Designing a minibinder against Sphingomonas 8-oxo-dGTP diphosphatase

The target was 8-oxo-dGTP diphosphatase from Sphingomonas.

Target sequence: MVRDPPRARGDVARFGASCMTDPIGAAVAVGAIIARDGRLLLGLRSPYRRRCPGRWDLPGGHVEDGETVVEAARRELMEEIGIIAERIGLLVTLNLLDVGGRPMLLSIMRVAEWRGSPTLRDHEHVALGWFTPDAAAELPDLAVDAYRPVFGRLRLNSF

Starting binder sequence: MLDLLNELREKIKSGAEPKEIDKAAQKLALALKAANSLDTRKEVGREVMAESDEEVKMQLKMLVLRYAFKYDNELGPTMYFIFAELKRQQ

Here is the predicted structure of the unmutated complex.
């Protein structure tokens, strides 16, 4: 769902619809970009998920109370794919609106250093795939439409 | 190749144990990798998408993708785009 940006915030850009938004009010979430051999990692959401079924997404999730975006990204990466993220920085914050018009802040994090081998640790995703940024931007079923311009401008050699 | 797909389909429809369903799915994905044939991959894709039972089709797609991506960096994306193109044509 696309809406005009709130005037009170000035130049907040309009973003595409997001099927990731769930909570009433402003939700805060992270998505983590990890890179290997010029490719970024995405997870294919289970077709049985209530939100964004069967869509490609960054590893991540909601930021919990008392947690920074860095802490949330580190936690989610260990929980979902079993990697230890060691150097994490903010790449961009997306201002999204859910289908009900409620705001959601999604912090996309760059993970410059990490250890381990990404593996599926639960049933929330059915597959993990490594995509070049251009291939990721062209996927027909992304969980967040606003990922497309982010992936399309991404330069993984600066990670 | 279609006999391996039919084995998987029948295990899903009969409610076989999850381990047996996964084993059949792994066997299919490894055969798709070994055959290394776009025509064969498209044939399997068409047969999966032709399944009339929506729940069985969903499970077939999920399992094909899970093990295709697990076993090969080219097979996974190939099967995904085959499914996406077939869906677009419907």
């Amino acid at each position: 769902m696309v809406r005009d940006p709130p005037r009170a915030r000035g130049d907040v850009a309009r973003f595409g619809a997001s099927c990731m938004t769930d909570p009433i009010g402003a939700a805060v979430a992270v998505g983590a970009i990890i890179a290997r051999d010029g490719r970024l990692l995405l997870g294919l959401r289970s077709p049985y998920r209530r939100r964004c079924p069967g869509r490609w997404d960054l590893p991540g999730g909601h930021v919990e109370d008392g947690e920074t975006v860095v802490e949330a990204a580190r936690r989610e990466l260990m929980e979902e794919i079993g990697i230890i993220a060691e150097r994490i920085g903010l790449l961009v914050t997306l201002n999204l609106l859910d289908v009900g018009g409620r705001p959601m802040l999604l912090s996309i994090m760059r993970v410059a250093e990490w250890r381990g081998s990404p593996t599926l640790r639960d049933h929330e995703h059915v597959a993990l795939g490594w995509f070049t940024p251009d291939a990721a931007a062209e996927l027909p079923d992304l969980a967040v439409d606003a990922y497309r311009p982010v992936f399309g401008r991404l330069r993984l050699n600066s990670f | 190749m279609l006999d391996l797909l039919n084995e998987l389909r029948e295990k899903i429809k009969s409610g076989a144990e999850p381990k047996e369903i996964d084993k059949a799915a792994q066997k299919l994905a490894l055969a798709l990798k070994a055959a290394n044939s776009l025509d064969t991959r498209k044939e399997v894709g068409r047969e999966v998408m032709a399944e009339s039972d929506e729940e069985v089709k969903m499970q077939l797609k999920m399992l094909v993708l899970r093990y295709a991506f697990k076993y090969d960096n080219e097979l996974g994306p190939t099967m995904y785009f085959i499914f996406a193109e077939l869906k677009r044509q419907q």

Every structure and outcome here came from computation, and none was measured in an experiment.

The first variant made the changes Glu55Thr/Tyr80Phe in the starting binder, which served as the working design. Glu55, on the binder's fourth helix, had packed against and hydrogen-bonded to target Tyr48. Tyr80, on the fifth, had rested on target Trp56, Leu139 and Pro140 and hydrogen-bonded to Asp141. The variant was predicted to be a much weaker binder, and it had no reliable docked position. Phenylalanine lacks tyrosine's hydroxyl and threonine is shorter than glutamate, so either hydrogen bond may have been missed.

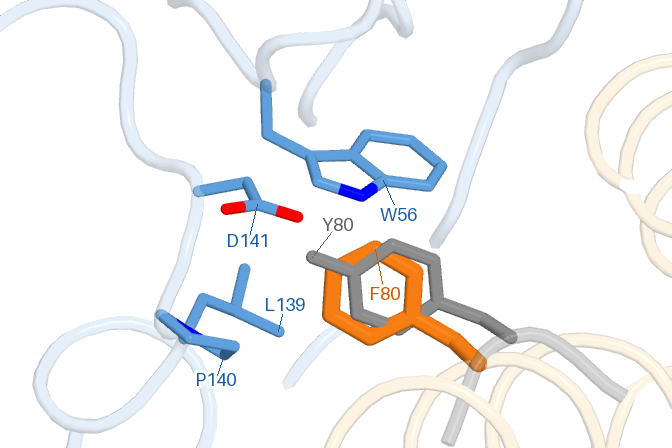
Tyr80Phe beside target Trp56, Leu139, Pro140 and Asp141, with the old side chain gray, the new one orange and target residues blue. Each close-up shows one of several predicted models, with close polar atoms joined by dashes; the discussion ignores those that don't recur across predictions.

Phe81Arg replaced a fifth-helix ring that only grazed target Leu139 and Pro140. The change was expected to lower affinity sharply. The arginine made no lasting contact, probably because this nonpolar patch offered little to a charged side chain.

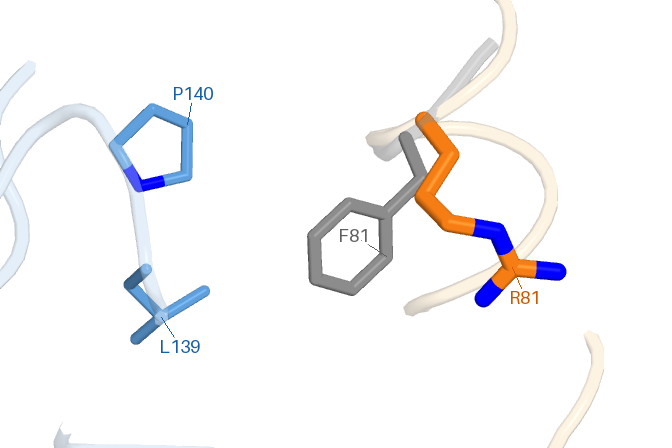
Phe81Arg near target Leu139 and Pro140.

Leu65Phe enlarged a fourth-helix residue that lay against target Leu44. Binding was modelled as far weaker. The ring still met Leu44, and binder Pro77 and Phe81 gained contact with target Phe131 and Leu139, respectively, but binder Arg66 stopped packing on target Val126. The extra bulk may have shifted how the helix sat.

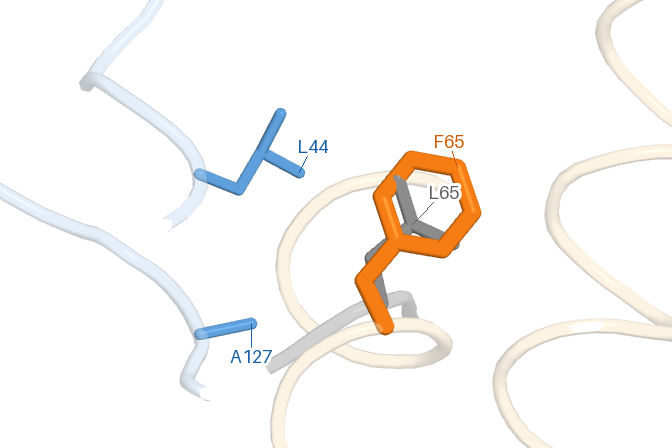
Leu65Phe with target Leu44 and Ala127.

Met58Gln/Leu65Ala altered the fourth-helix methionine covering target Pro47 and Tyr48, along with the leucine on target Leu44. Introducing the pair greatly decreased predicted affinity and left the binder's placement uncertain. Glutamine is more polar and alanine much smaller, so both plausibly gave up hydrophobic packing.

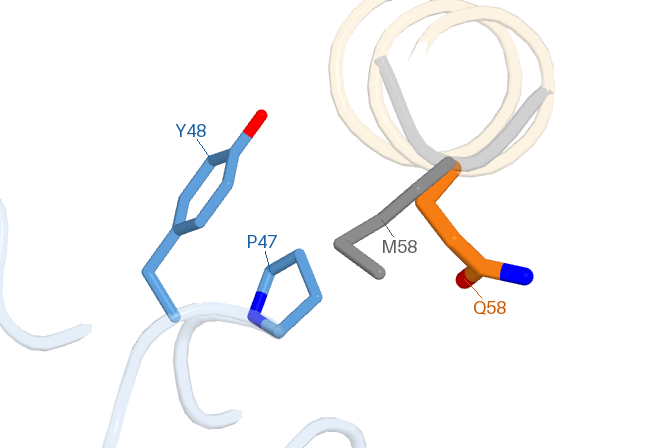
Met58Gln by target Pro47 and Tyr48, with the variant overlaid on the earlier design's pose.

Gln59Tyr changed a fourth-helix residue at the fringe of target Tyr48. The complex was predicted to form less readily than with the working design. The tyrosine also only brushed Tyr48, so the contacts did not explain the loss.

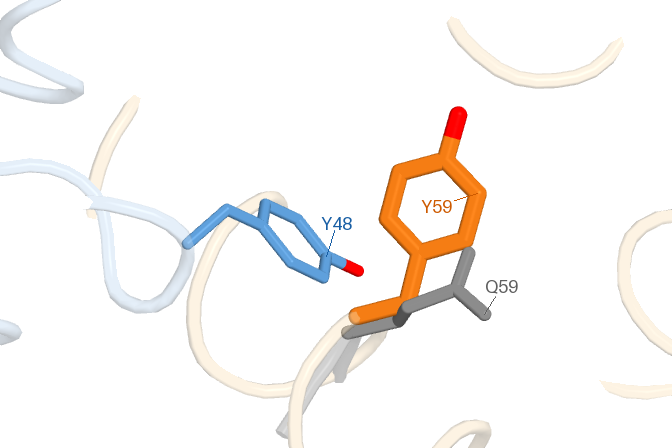
Gln59Tyr near target Tyr48.

Glu55Gln/Phe69Lys changed the binder's hydrogen-bonding partner for target Tyr48 and a fourth-helix ring nestled among target Trp56, Ala127, Gly129 and Phe131. Against the working design, this was probably a far weaker binder, and no dependable pose emerged. Putting a charge into that nonpolar site was a likely cost, although Gln55 could have contributed.

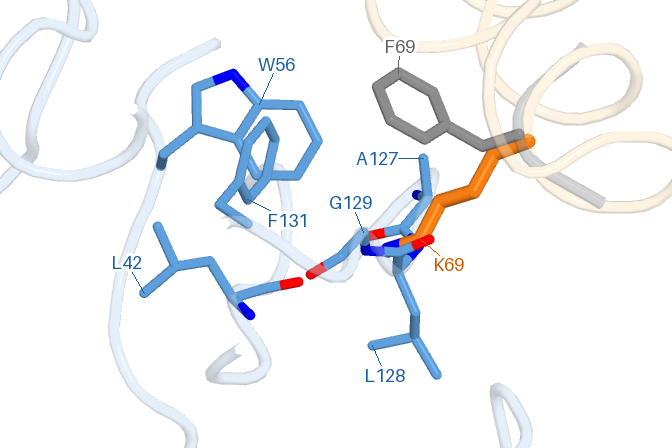
Phe69Lys among target Leu42, Trp56, Ala127, Leu128, Gly129 and Phe131, overlaid on the earlier design's pose.

Leu65Arg/Arg66Met changed neighbors on the fourth helix. Leu65 had touched target Leu44, while Arg66 had lain against target Val126 and hydrogen-bonded to its backbone. The pair was expected to cut affinity severely, and the variant could not be placed with confidence. It brought a charge to a hydrophobic contact and removed a hydrogen-bond donor, either of which might have hurt.

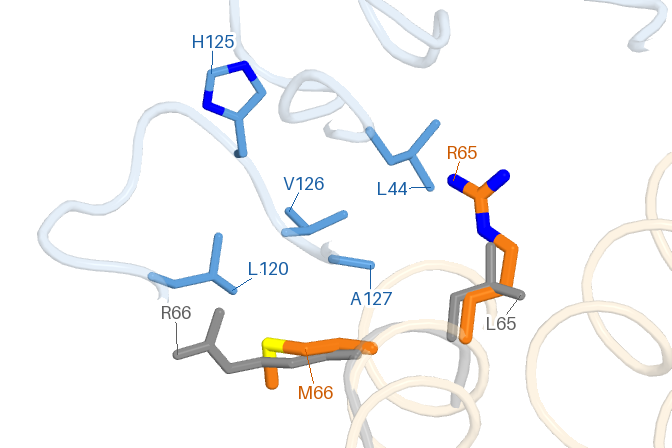
Leu65Arg/Arg66Met near target Leu44, Leu120, His125, Val126 and Ala127, overlaid on the earlier design's pose.

Met62Gly/Arg66Asp replaced a fourth-helix methionine spanning target Pro47, Tyr48 and Val126, plus the arginine bonded to the Val126 backbone. Modelled binding was much weaker, with no clear binding position. Glycine offers no side chain for packing and tends to destabilize helices, while aspartate is short and normally cannot donate a side-chain hydrogen bond. Their effects could not be separated.

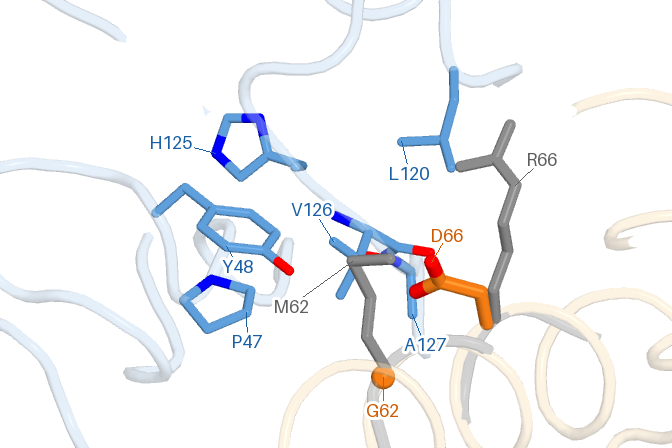
Met62Gly/Arg66Asp near target Pro47, Tyr48, Leu120, His125, Val126 and Ala127, overlaid on the earlier design's pose.

Glu55Tyr/Tyr80Lys returned to the binder residues that hydrogen-bonded to target Tyr48 and Asp141. These changes greatly reduced predicted affinity and gave no trustworthy pose. Lysine could in principle pair with Asp141, but it would poorly replace the ring on target Trp56, Leu139 and Pro140. The bulkier Tyr55 may also have fitted badly.

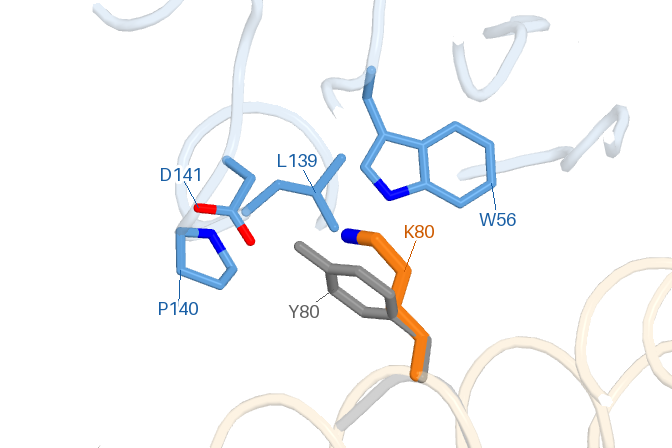
Tyr80Lys by target Trp56, Leu139, Pro140 and Asp141, overlaid on the earlier design's pose.

Leu65Tyr/Phe69Met changed the leucine on target Leu44 and the ring between target Trp56 and Phe131. The variant was predicted to associate far less readily, and its docking was uncertain. Tyrosine may have crowded position 65, as phenylalanine seemed to, and flexible methionine may have been a poor substitute for a flat ring.

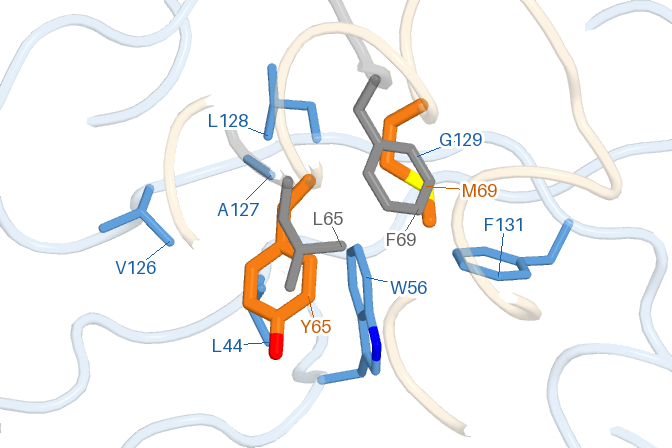
Leu65Tyr/Phe69Met with target Leu44, Trp56, Val126, Ala127, Leu128, Gly129 and Phe131.

Met62Trp/Asn73Glu altered the methionine on target Pro47, Tyr48 and Val126, and a fifth-helix asparagine that skimmed target Arg39. The variant was probably a weaker binder than the working design. Trp62 kept Pro47 and Val126 and reached target Leu44 and Gly54, but let go of Tyr48. Glu73 formed a salt bridge with target Arg36, and binder Phe81 settled against target Leu139. Losing Tyr48 may have outweighed these gains, though neither change was tried alone.

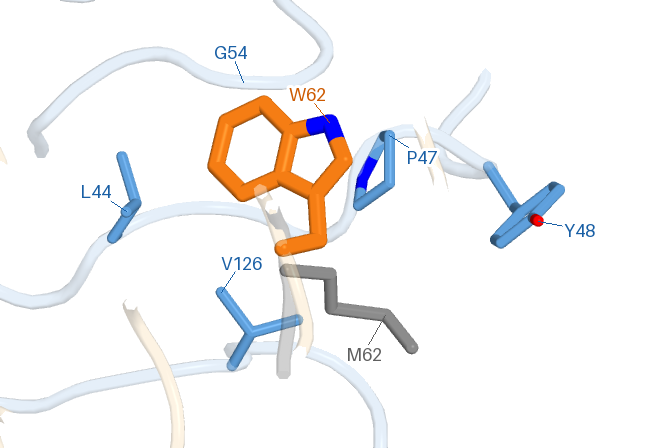
Met62Trp with target Leu44, Pro47, Tyr48, Gly54 and Val126.

Phe81Tyr/Lys87Arg changed the ring at the edge of target Leu139 and Pro140, and a fifth-helix lysine with no persistent target contact. The pair was expected to raise affinity and became the working design. Tyr81 packed against Pro140, while Arg87 still had no regular partner. Aromatic rings stack well on proline, which could explain the gain and would fit the earlier result with arginine at 81, but a contribution from Arg87 could not be excluded.

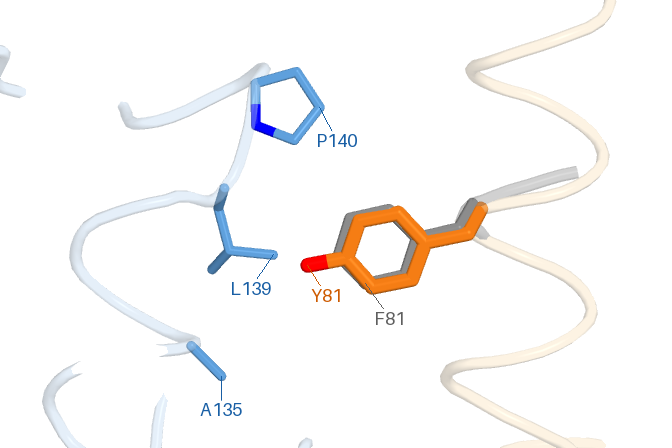
Phe81Tyr beside target Ala135, Leu139 and Pro140.

Ala29Val/Met58Glu combined a second-helix position that made no stable target contact with the methionine on target Pro47 and Tyr48. Binding was computed to be far weaker than for the new working design. Val29 still did not engage the target, and Glu58 only grazed Pro47 and Tyr48. A carboxylate probably suited those rings poorly, although valine might also have disturbed the binder's fold.

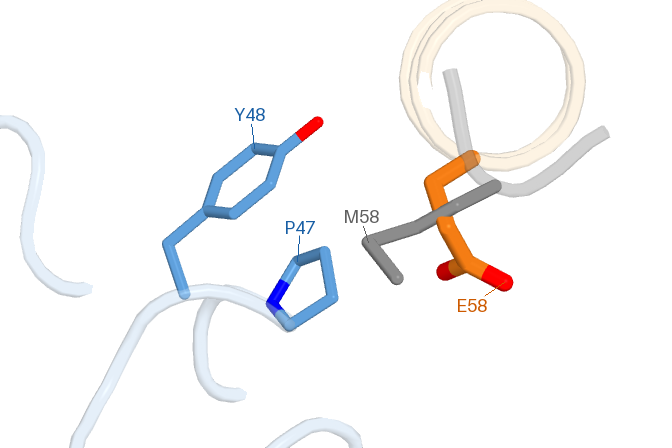
Met58Glu near target Pro47 and Tyr48.

Arg66His replaced an arginine that, in the current working design, lay against target Leu120 and Val126 without its earlier hydrogen bond. This change increased predicted affinity and was carried forward. His66 packed against Val126 and hydrogen-bonded to its backbone. Elsewhere, binder Tyr81 gained contact with target Leu139, while binder Glu55 stopped packing against target Tyr48. The compact ring may have held a hydrogen-bonding group in place better than the flexible arginine did.

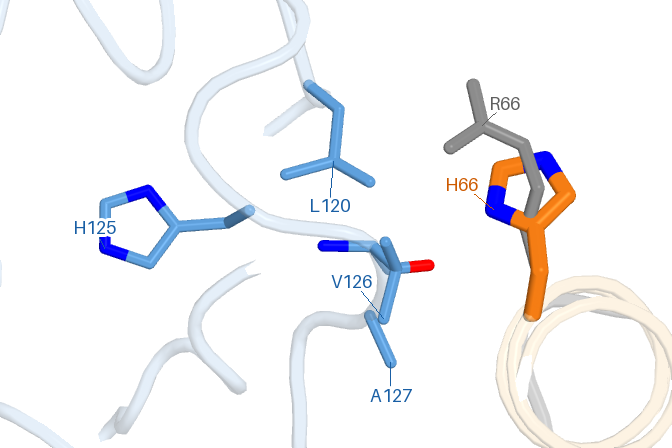
Arg66His with target Leu120, His125, Val126 and Ala127.

Pro77Gln/Ala84Tyr changed a proline with no consistent target contact and an alanine that just reached target Pro140, both on the fifth helix. The complex was predicted to form more readily, and this variant became the working design. Gln77 hydrogen-bonded to the backbone of target Trp130 and lay against Phe131, while Tyr84 packed against Pro140. Binder Asn73 also bonded to the Trp130 backbone, Phe69 reached target Leu128, and Glu55 regained its packing on target Tyr48. The longer side chains probably filled out the interface, and removing proline may have steadied the helix, but neither change could be credited alone.

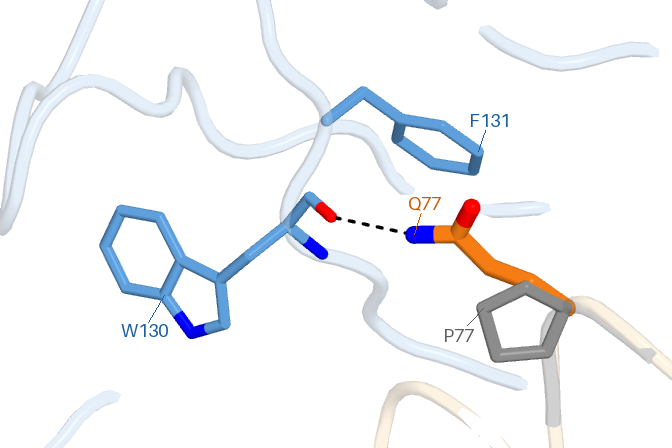
Pro77Gln beside target Trp130 and Phe131.

Met58Phe/His66Lys replaced the methionine on target Pro47 and Tyr48 and the histidine bonded to the target Val126 backbone. The variant was probably a much weaker binder than the working design. Phe58 kept only Pro47, Lys66 merely brushed target Val126 and Ala127, and binder Glu55 and Met62 both lost their packing on Tyr48. The loosened hold on Tyr48 and the missing backbone bond were both plausible causes.

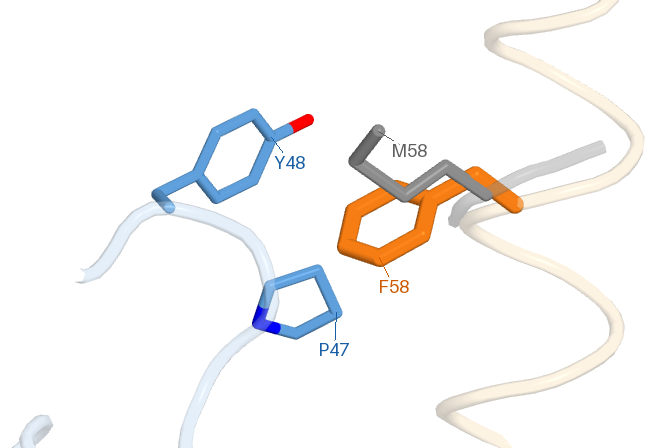
Met58Phe near target Pro47 and Tyr48.

The best design overall therefore carried Arg66His/Pro77Gln/Phe81Tyr/Ala84Tyr/Lys87Arg. It was predicted to bind far better than the starting binder, with a confidently modelled interface in which Arg87 now formed a salt bridge with target Asp141.

Final binder sequence: MLDLLNELREKIKSGAEPKEIDKAAQKLALALKAANSLDTRKEVGREVMAESDEEVKMQLKMLVLHYAFKYDNELGQTMYYIFYELRRQQ

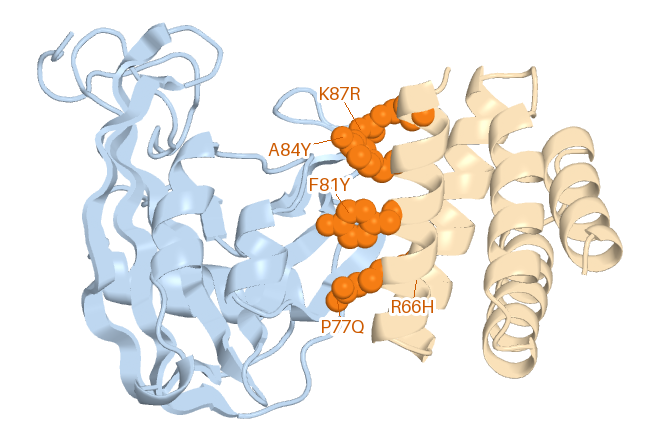
The final complex, with the target pale blue, the binder pale orange and side chains that differ from the start shown as orange spheres.

The predictions favored a binder that covered the target's nonpolar patches and hydrogen-bonded to its exposed backbone. On the fourth helix, that meant Glu55 bonding to target Tyr48, flexible hydrophobic methionines at 58 and 62 over Pro47 and Tyr48, histidine at 66 for the Val126 backbone, and phenylalanine at 69 against Trp56 and Phe131. Leucine remained the choice at 65, although it was not among the final contacts. On the fifth helix, they favored amides at 73 and 77 for the target's Trp130 backbone, tyrosines at 80, 81 and 84 around Pro140, and Tyr80 and Arg87 as partners for Asp141.

The predictions disfavored arginine at 81, phenylalanine at 65 and tyrosine at 59, each tried alone. Less directly, since the evidence came from paired changes, they argued against charges at 58, 65, 69 and 80, against shrinking the hydrophobic side chains at 62 and 65, and against bulky rings at 58 and 62 that gave up contact with target Tyr48.